# Matching an antibody Fv to a charged helix-and-loop surface on an HD domain

## Introduction

The target was an HD domain-containing protein from Sphingomonadales, and its binding site poses a mixed chemical problem. Helix residues L17, L18, A69, L70 and F74 offer a greasy surface, but charge surrounds it: D21, E61, D62, E66 and E72 are acidic, whereas R24 and R73 are basic. Between them run glycine-rich loops (G25, G31, G63, G64) that present mostly backbone. A binder must therefore fill the apolar patch, answer the charges and satisfy exposed backbone groups together.

The binder was an antibody Fv, with heavy chain HC and light chain LC. Numbering is sequential along each chain, not an antibody scheme. Structures and binding effects alike were computed from modelled interfaces; nothing was measured.

Target sequence: MTLTDPPGAALLDEAILLAIDAHRGQADKAGAPYILHPLRLMLAQPDMERRIAAVLHDVVEDGGVEIAALRERFGDAIADAVSALSRREDEDYDAFISRCAADPIARDVKRADLADNLDLSRLPEPTERDHRRADKYRRALSLLDTARG

Starting binder: VH: EVQLQESGPSLVKPSQTLSLTCSVTGDSVSSRLRSWIRKFPGNKLEYMGYIDANGNIYYHPSLKSRISITRDTSKNQYYLQLNSVTTEDTATYYCASRNGLVWGAGTTVTVSS VL: DIVLTQSPATLSVTPGDSVSLSCRASQSIGIALHWYQQKSHESPRLLIKYTPFRMSGIPSRFSGSGSGTDFTLSINSVETEDFGMYFCQQSASQPWTFGGGTKLEIK

Backbone model:
């Protein structure tokens, strides 16, 4: 795989398989299989690079996959995006959002991620904590759009 | 940091029930898939089964009639029960999670008269 | 059940040697092949998932390759800490199964 070639359907299949493995048996807050979240993000993206980055966005944190391995298989653009989407230890949340904004693939994936997290309709009875978390995500969306500068 | 630790008897008599506990720290027992794997003398590994975050259960078909995997969220533990053991069940038993990223230290169980 | 056959059963090497460990599946498993290391008195350690995807913290001298039925774990320039057992595991079809292991030992 060259770093300049757009990824094909076979690479998307591999990315989906890796994401399934990373999230196997994990549930979201509403009790649904967690894998549905990265799949919704993937389906929201307009091109293959963004789809692969979206479906993989949590595999470093949840699956323990090395960024260099993603780079070897999927190329620099996807690896850089997933790296930007992986929050660093002790990183301030606003700094993390600004880092996502600086990468055009990570920015678009993070926007979809925040939008998906803001969809409270999947929670049967949103709590006060759920609403505070939504406020955090709304602020992050605003910061994401202004920090990309 | 997530840690897993097995506990239970080191010696069980044939026909009895083997009961093991996996204590989870650094994570909620119900947040991830939790599994049991055993290693026989001679280095053969067997994936025995799991309980996932939603409580869905998988058992190895050869064990299905005598295995039970359960959990207790209030104690942050999950359990293995293996009924009607024989000497063929002598092994080191591991709890594992995050699809192989995290393993307990293992506990050796001998089935002997 | 999918049978994984690892060869050789034992591989005796000197530190600095480069080695390849084989895992062959009884039917195609795509790339759903994973590698574990187990040193004496330790729990298994996941090295590689889905054939080439090395886990974070695993030295770059470890690499995986293959597809279908034939898979290889390569270790470039074996270090003394690498001696121990190596197991492959498939997740293409339940029951998920392990290979019989390859023992990597000092010559």
């Amino acid at each position: 795989m060259t770093l300049t070639d757009p990824p094909g359907a076979a690479l998307l299949d591999e990315a989906i398989l890796l994401a399934i493995d990373a999230h196997r048996g994990q549930a979201d807050k509403a009790g649904a299989p967690y894998i549905l979240h990265p799949l919704r993000l993937m389906l929201a993206q307009p091109d293959m690079e963004r789809r692969i980055a979206a479906v993989l966005h949590d595999v470093v944190e949840d699956g323990g996959v090395e960024i260099a391995a993603l780079r070897e298989r999927f190329g620099d653009a996807i690896a850089d995006a997933v790296s930007a989407l992986s929050r660093r230890e002790d990183e301030d949340y606003d700094a993390f959002i600004s880092r996502c904004a600086a990468d055009p693939i990570a920015r678009d994936v993070k926007r979809a991620d925040l939008a998906d997290n803001l969809d409270l309709s999947r929670l049967p009875e949103p709590t006060e904590r759920d609403h505070r978390r939504a406020d955090k995500y709304r602020r992050a969306l605003s910061l994401l759009d202004t920090a990309r500068g | 940091e997530v840690q897993l630790q097995e506990s239970g008897p080191s010696l069980v008599k044939p026909s009895q029930t083997l009961s093991l506990t996996c204590s989870v720290t650094g994570d909620s027992v119900s947040s991830r898939l939790r599994s049991w794997i055993r290693k026989f003398p001679g280095n053969k590994l067997e994936y025995m089964g799991y309980i996932d975050a939603n409580g869905n259960i998988y058992y190895h078909p050869s064990l299905k009639s005598r295995i039970s995997i359960t959990r207790d969220t209030s104690k942050n533990q999950y359990y293995l029960q293996l009924n009607s053991v024989t000497t063929e069940d002598t092994a080191t038993y591991y709890c594992a999670s995050r699809n192989g990223l995290v393993w307990g230290a293992g506990t050796t169980v001998t089935v002997s008269s | 059940d999918i049978v994984l056959t690892q060869s050789p059963a034992t591989l005796s090497v000197t530190p600095g040697d480069s080695v390849s460990l084989s895992c062959r599946a009884s039917q195609s498993i795509g790339i759903a092949l994973h590698w574990y290391q187990q040193k004496s008195h330790e729990s298994p350690r996941l090295l590689i998932k889905y054939t080439p995807f090395r886990m974070s913290g695993i030295p770059s001298r470890f690499s995986g390759s293959g597809s279908g039925t034939d898979f290889t774990l390569s270790i470039n320039s074996v270090e003394t800490e690498d001696f121990g057992m190596y197991f492959c595991q498939q997740s293409a079809s339940q029951p998920w199964t392990f290979g019989g292991g390859t023992k990597l030992e000092i010559k």

Each step below was compared with the best design so far, which at first was this starting binder.

## 1. HC L33G

The first substitution was L33G in CDR-H1 of HC. The leucine lay against target R24 and G25. Computationally, the binder carrying L33G bound far less favorably than the best design so far, which was retained. The variant's pose was too uncertain for new contacts to be read. Glycine has no side chain, so lost apolar bulk beside R24 and G25 is a likely reason.

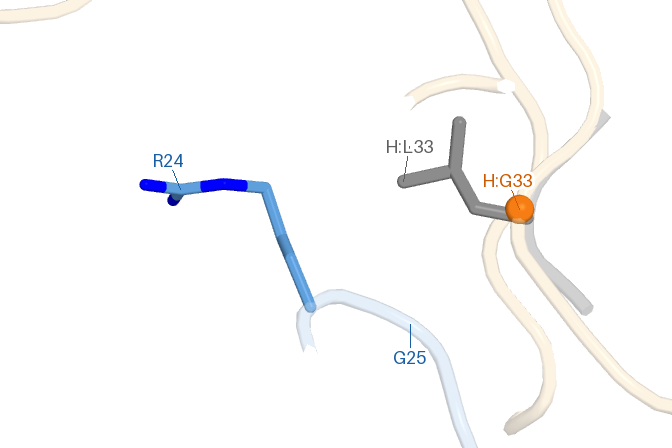
HC L33G laid onto the earlier design's pose, with the old side chain in gray, the new residue in orange and target residues R24 and G25 in blue. Only one of the repeated predictions is pictured each time, with dashes for its possible hydrogen bonds; only those that persist from model to model count as bonds in the text.

## 2. HC L101N

L101, in CDR-H3 of HC, was replaced by asparagine. The leucine made only marginal contact with target G63 and G64. Our calculations indicated that L101N strongly disfavored complex formation with the target, and the substitution was dropped. Again the model gave no dependable placement. So slight an original contact does not explain so large a predicted loss.

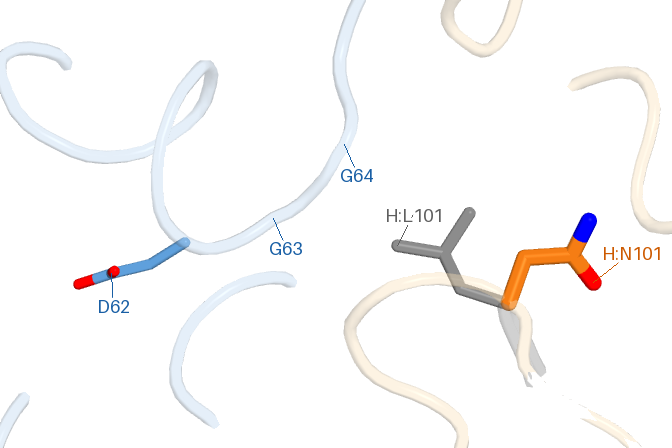
HC L101N beside target residues D62, G63 and G64.

## 3. HC D52E with LC Y50P, P52R and F53L

Four substitutions were made together: D52E in CDR-H2 of HC, and Y50P, P52R and F53L in CDR-L2 of LC. D52 touched target G25; Y50 covered L17 and D21; P52 grazed A69; and F53 lay across L18, A69, L70, R73 and F74. Looking at the combination, the predicted binding verdict was strongly unfavorable, and none of it was kept. No reliable interface emerged, and the contacts cannot show which change did the damage.

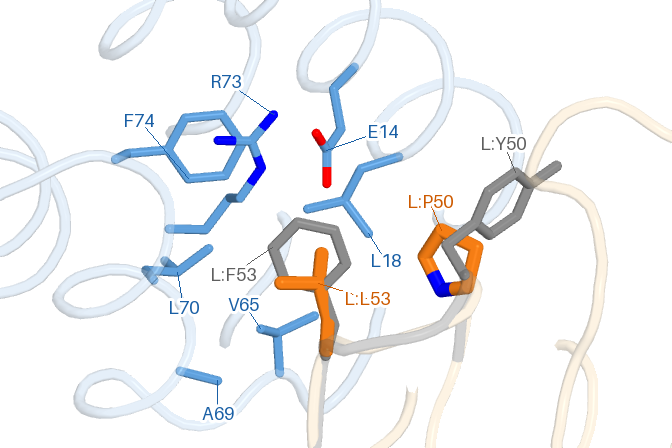
LC F53L and Y50P near target residues E14, L18, V65, A69, L70, R73 and F74.

## 4. LC P52F

This step changed only P52 of LC, to phenylalanine. The proline had merely grazed target A69. Predicted affinity for the target after P52F improved, and the substitution was carried forward. F52 now lay against R73, while the neighboring LC R54 gained a salt bridge with target E72. A broad aromatic ring probably covers the arginine side chain better than a small proline can.

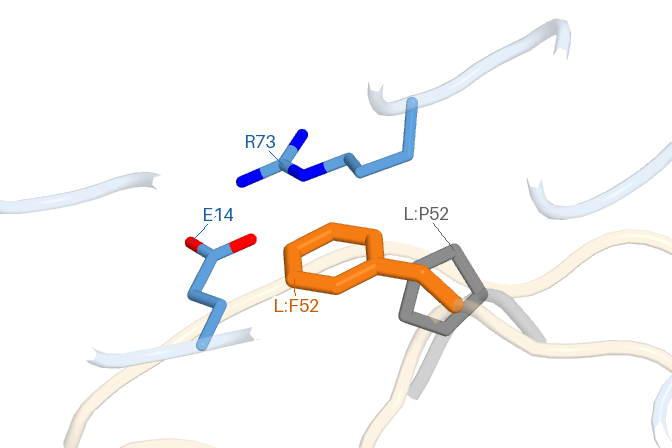
LC P52F near target residues E14 and R73.

## 5. LC K49L

K49, a framework residue of LC, was exchanged for leucine. The lysine touched target D21 and formed a salt bridge with it. It would seem from the modelling that K49L leaves affinity for the target lower, so the lysine stayed. L49 rested on L18 instead. Elsewhere, HC lost hydrogen bonds from R32 to Q26 and from R98 to the backbone of E61, and LC M55 shifted from V65 to G64. The likeliest cause is the lost charge pairing with D21, which leucine cannot replace.

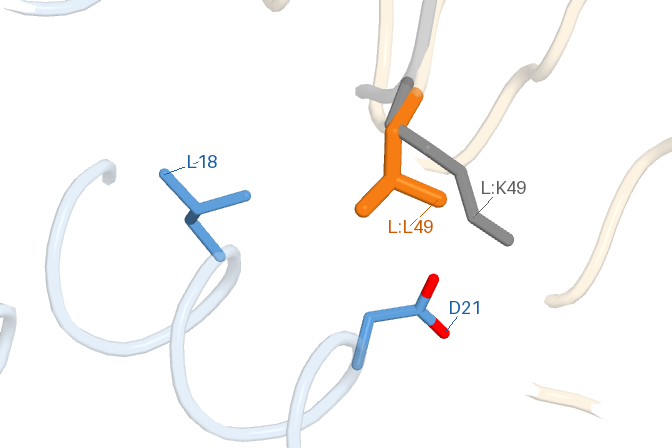
LC K49L near target residues L18 and D21.

## 6. HC L101R

Position 101 of HC was revisited, this time with arginine. In the best design so far, L101 still only brushed target G63 and G64. Once the L101R variant was considered, binding was expected to stay about level with the best design so far, and the leucine was kept. R101 lay against both glycines, and its side chain hydrogen-bonded to the backbone of D62 and G63. However, HC R98 lost its hydrogen bonds to the backbone of E61 and D62, and HC R32 lost its bond to Q26. These gains and losses may roughly cancel.

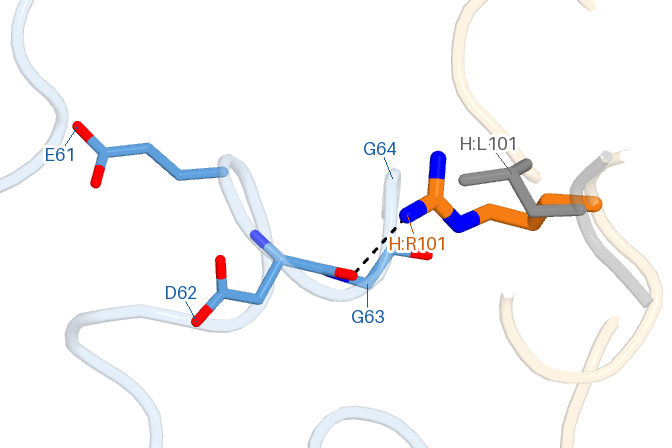
HC L101R near target residues E61, D62, G63 and G64.

## 7. HC L33Q

Here L33 of HC, still seated against target R24 and G25, became glutamine. Computationally, the binder carrying L33Q bound far less favorably than the best design so far, and it was set aside. The modelled pose was too uncertain to interpret. Glutamine retains size but is polar, so the position may need a side chain that is apolar as well as bulky.

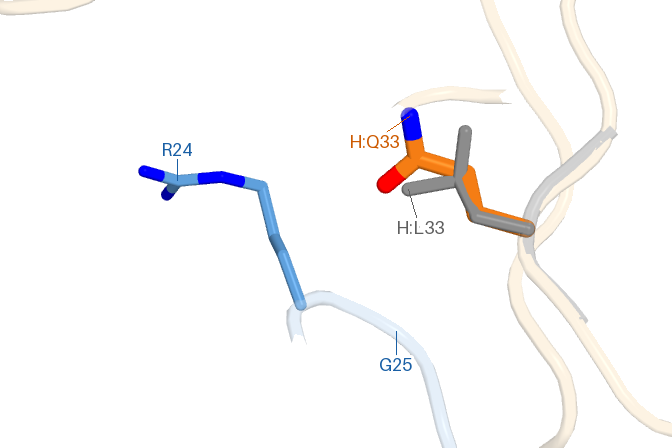
HC L33Q laid onto the earlier design's pose, near target residues R24 and G25.

## 8. LC S56R

S56, in CDR-L2 of LC, was replaced by arginine. The serine met the target through a backbone-to-backbone hydrogen bond with G64. Our calculations indicated that S56R favored complex formation with the target, and it joined P52F in the best design so far. The backbone bond persisted, and the new side chain touched G64 and hydrogen-bonded to the backbone of V60. LC R54 lost its salt bridge with E66. The longer, polar arginine probably pays for that loss by reaching a backbone group that serine did not.

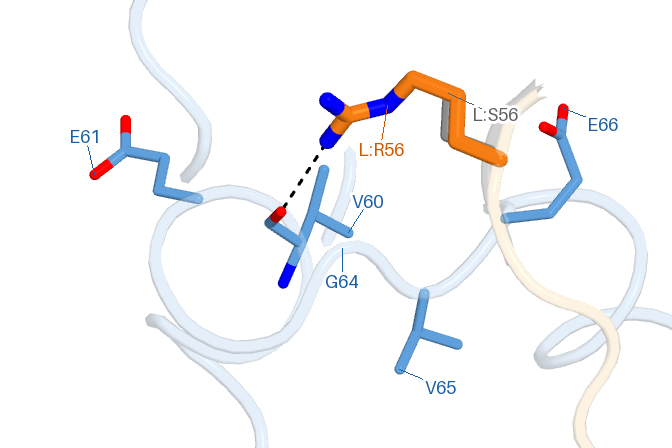
LC S56R near target residues V60, E61, G64, V65 and E66.

## 9. LC Y50N, M55L, S91K and W96Y

Four LC substitutions came together: Y50N and M55L in CDR-L2, S91K and W96Y in CDR-L3. Y50 had covered target L17 and D21, M55 had touched V65, W96 had lain on R24, and S91 had no steady contact. Looking at the set, the predicted binding verdict was favorable, and all four were carried forward. The N50 side chain hydrogen-bonded to the backbone of L17, L55 touched G64, and K91 formed a salt bridge with D21, though close to the like charge of R24. Y96 scarcely met R24. HC N99 also gained a hydrogen bond to the backbone of R24, HC L101 settled on G64, and LC K49 reached L18. The added pairing with D21 may help, but the gain belongs to the set.

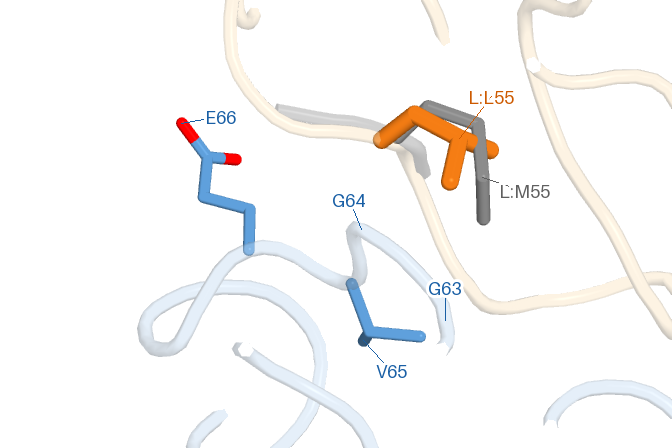
LC M55L near target residues G63, G64, V65 and E66.

## 10. HC L101V

L101 of HC, now in fuller contact with target G63 and G64, was shortened to valine. Predicted affinity for the target after L101V was about unchanged, and the leucine remained. V101 only grazed G63. Valine is smaller but still apolar, which may be enough at this lightly loaded position.

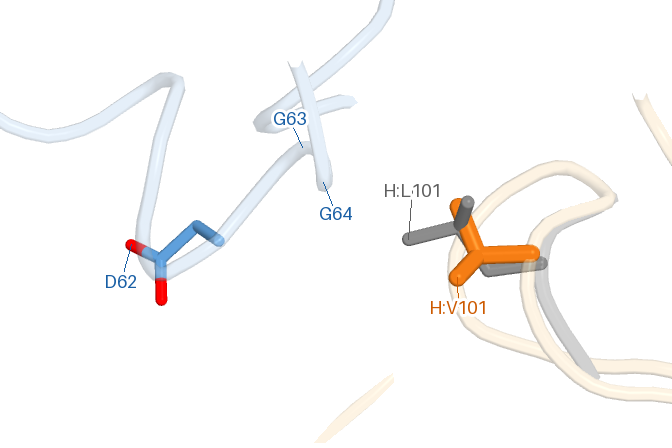
HC L101V near target residues D62, G63 and G64.

## 11. LC F53V

F53 of LC, which covered target L18, L70, R73 and F74, was replaced by valine. It would seem from the modelling that F53V leaves affinity for the target lower, and it was not kept. V53 touched only L18 and V65, and nearby LC R56 lost its packing against V60 and E66. Valine is probably too small to cover the same apolar patch.

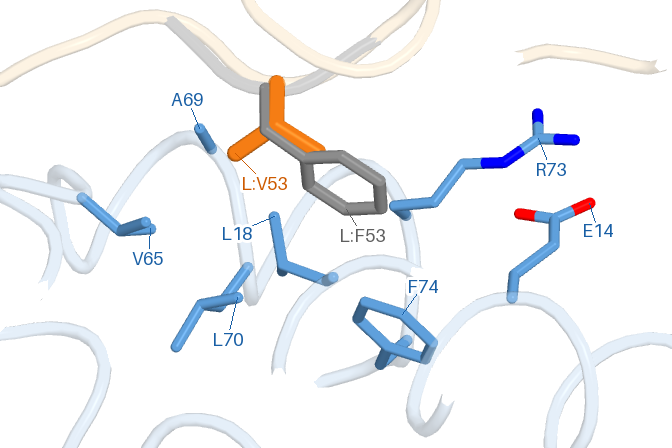
LC F53V near target residues E14, L18, V65, A69, L70, R73 and F74.

## 12. LC N50Y, F52P, R56S and Q94L

This step combined N50Y, F52P and R56S in CDR-L2 of LC with Q94L in CDR-L3. N50 bonded to the backbone of target L17; F52 lay on R73; R56 bonded to the backbone of V60 and touched V60, G64 and E66; Q94 had no steady contact. Once this variant was considered, binding was expected to decrease greatly relative to the best design so far, which stood. Y50 covered L17 and D21 and hydrogen-bonded to R24, P52 still met R73, and S56 kept only G64. L94 touched nothing steadily. Losing the long, charged R56 may contribute, but the step cannot separate the four effects.

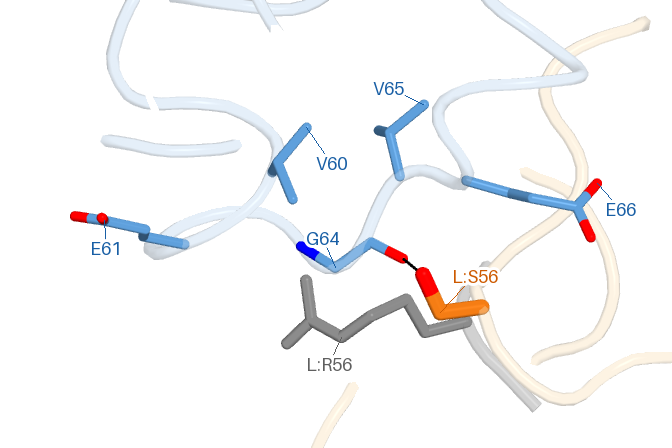
LC R56S near target residues V60, E61, G64, V65 and E66.

## 13. LC K49F, F53G, R56G and Y96W

Four more LC residues changed together: K49F, F53G, R56G and Y96W. K49 paired with target D21, bonded to the backbone of G63 and touched L18. F53 covered L18, L70, R73 and F74; R56 held V60, G64 and E66; Y96 scarcely met R24. Computationally, the binder carrying all four bound far less favorably than the best design so far, and they were discarded. No trustworthy pose was available. Charge and aromatic bulk were removed at once, so the loss cannot be assigned.

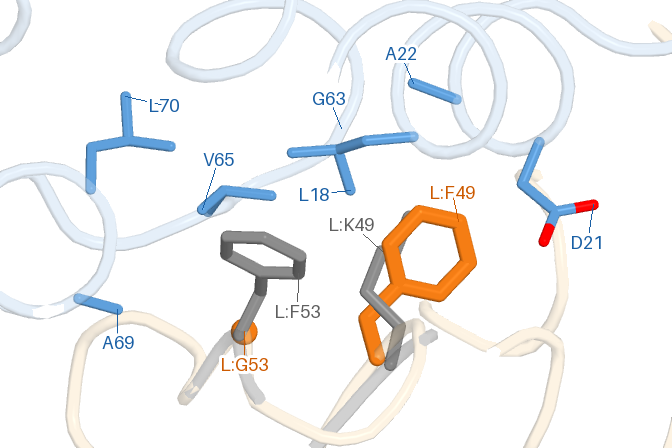
LC K49F and F53G near target residues L18, D21, A22, G63, V65, A69 and L70.

## 14. LC F52Y

F52 of LC, lying on target R73, was changed to tyrosine. Our calculations indicated that F52Y was close to neutral toward complex formation with the target, and phenylalanine was kept. Y52 stayed on R73 and added a hydrogen bond to it, while LC R56 lost its contact with E66. Both residues offer an aromatic ring, which probably explains their similar standing.

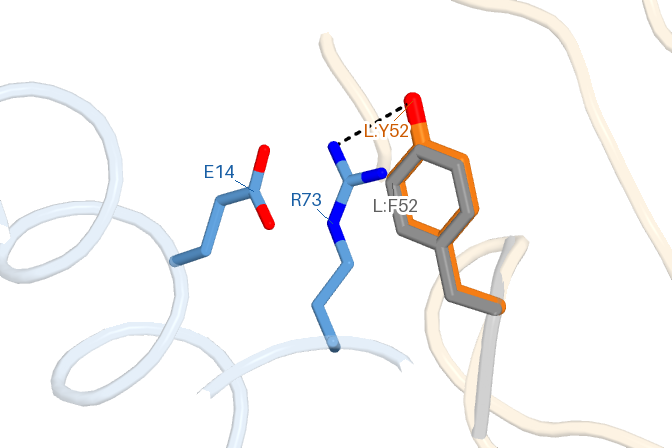
LC F52Y near target residues E14 and R73.

## 15. HC R98N with LC N50Y, F52P and R56S

R98N in CDR-H3 of HC was combined with N50Y, F52P and R56S in LC. R98 hydrogen-bonded to the backbone of target E61 and D62; the three LC residues held L17, R73 and the V60–G64–E66 stretch, as before. Looking at the combination, the predicted binding verdict was unfavorable, and nothing was carried forward. N98 had no steady contact, Y50 met L17, D21 and R24, P52 only grazed A69 and R73, and S56 kept G64 alone. LC R54 also lost its salt bridge with E72. Fewer charged contacts may matter, but no single substitution can be blamed.

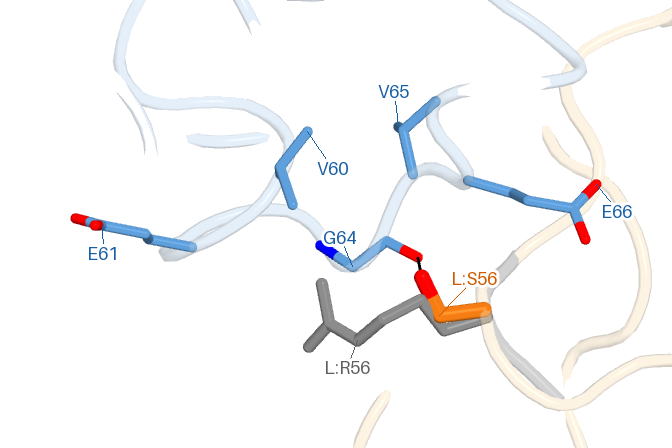
LC R56S near target residues V60, E61, G64, V65 and E66.

## 16. HC N54Y

N54, in CDR-H2 of HC, was replaced by tyrosine. The asparagine side chain hydrogen-bonded to the backbone of target G31. Predicted affinity for the target after N54Y was about unchanged, and asparagine was retained. Y54 spread over G25, Q26, A27 and P33 and hydrogen-bonded to the backbone of Q26. The wider contact may simply offset the lost bond to G31.

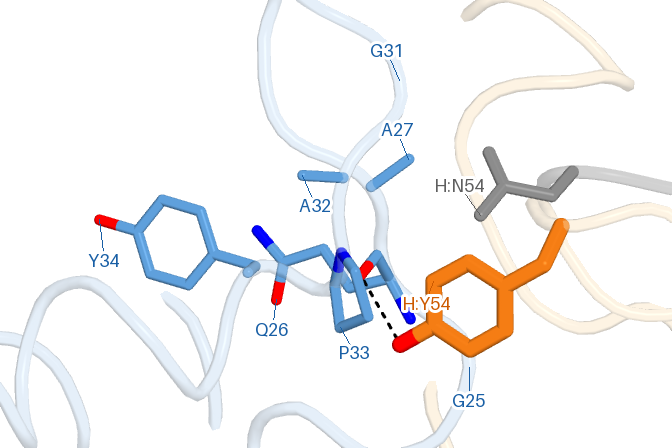
HC N54Y near target residues G25, Q26, A27, G31, A32, P33 and Y34.

## 17. LC F53W

F53 of LC, on target L18, L70, R73 and F74, was enlarged to tryptophan. It would seem from the modelling that F53W leaves affinity for the target far lower, and phenylalanine stayed. W53 touched all four residues plus V65 and A69, while LC R56 lost its packing on V60 and E66. The contact list does not explain the size of the loss; excess bulk is one possible reason.

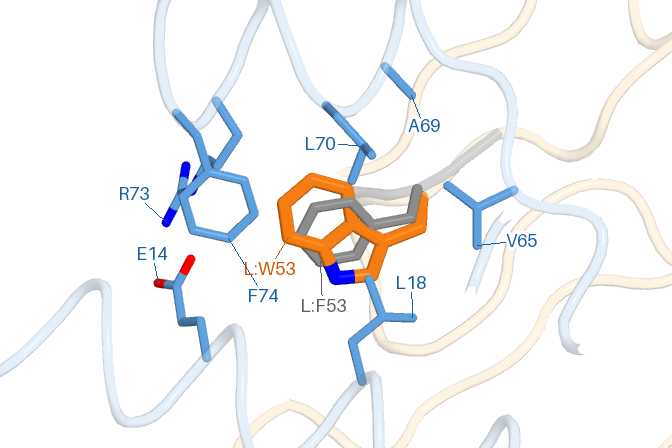
LC F53W near target residues E14, L18, V65, A69, L70, R73 and F74.

## The best design overall

The best design overall was the one reached at step 9, carrying P52F, S56R, Y50N, M55L, S91K and W96Y, all in LC. It was predicted to bind far better than the starting binder.

Final binder: VH: EVQLQESGPSLVKPSQTLSLTCSVTGDSVSSRLRSWIRKFPGNKLEYMGYIDANGNIYYHPSLKSRISITRDTSKNQYYLQLNSVTTEDTATYYCASRNGLVWGAGTTVTVSS VL: DIVLTQSPATLSVTPGDSVSLSCRASQSIGIALHWYQQKSHESPRLLIKNTFFRLRGIPSRFSGSGSGTDFTLSINSVETEDFGMYFCQQKASQPYTFGGGTKLEIK

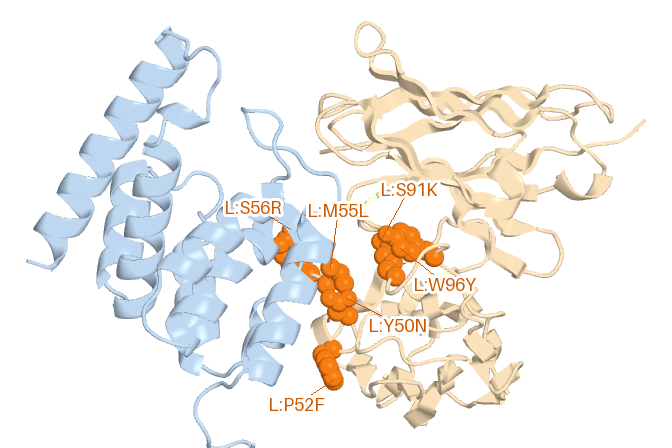
The whole final complex, with the target in pale blue, the binder in pale orange and the side chains that differ from the start as orange spheres.

## What this target wants from a binder

The predictions favor phenylalanine at LC 53, over the apolar patch of L18, L70 and F74. Valine was worse and tryptophan far worse; leucine and glycine also failed, though only in company with other changes. HC 33 appears to need leucine against R24 and G25, since both glycine and glutamine were strongly disfavored.

Basic side chains suit the acidic and backbone-rich parts of the site. LC K49 should stay to pair with D21, as leucine there was worse. Arginine at LC 56 improved on serine, reaching the backbone of V60. LC R54, paired with E66 and E72, and HC R32, paired with D62, look valuable from their contacts but were never varied. HC R98 was changed only within a losing group, so its own worth is unproven. K91 was likewise tested only in a group, and it sits near the like charge of R24.

At LC 52, an aromatic ring over R73 is favored: phenylalanine improved on proline, and tyrosine did about as well. Other positions are more forgiving. HC 54 accepted asparagine or tyrosine, and HC 101 accepted leucine, valine or arginine, but not asparagine, for reasons the contacts leave open.

The predictions therefore advise against shrinking or overfilling LC 53, removing the apolar side chain at HC 33, or giving up the positive charge at LC 49. Grouped changes should be separated before any one of them is trusted.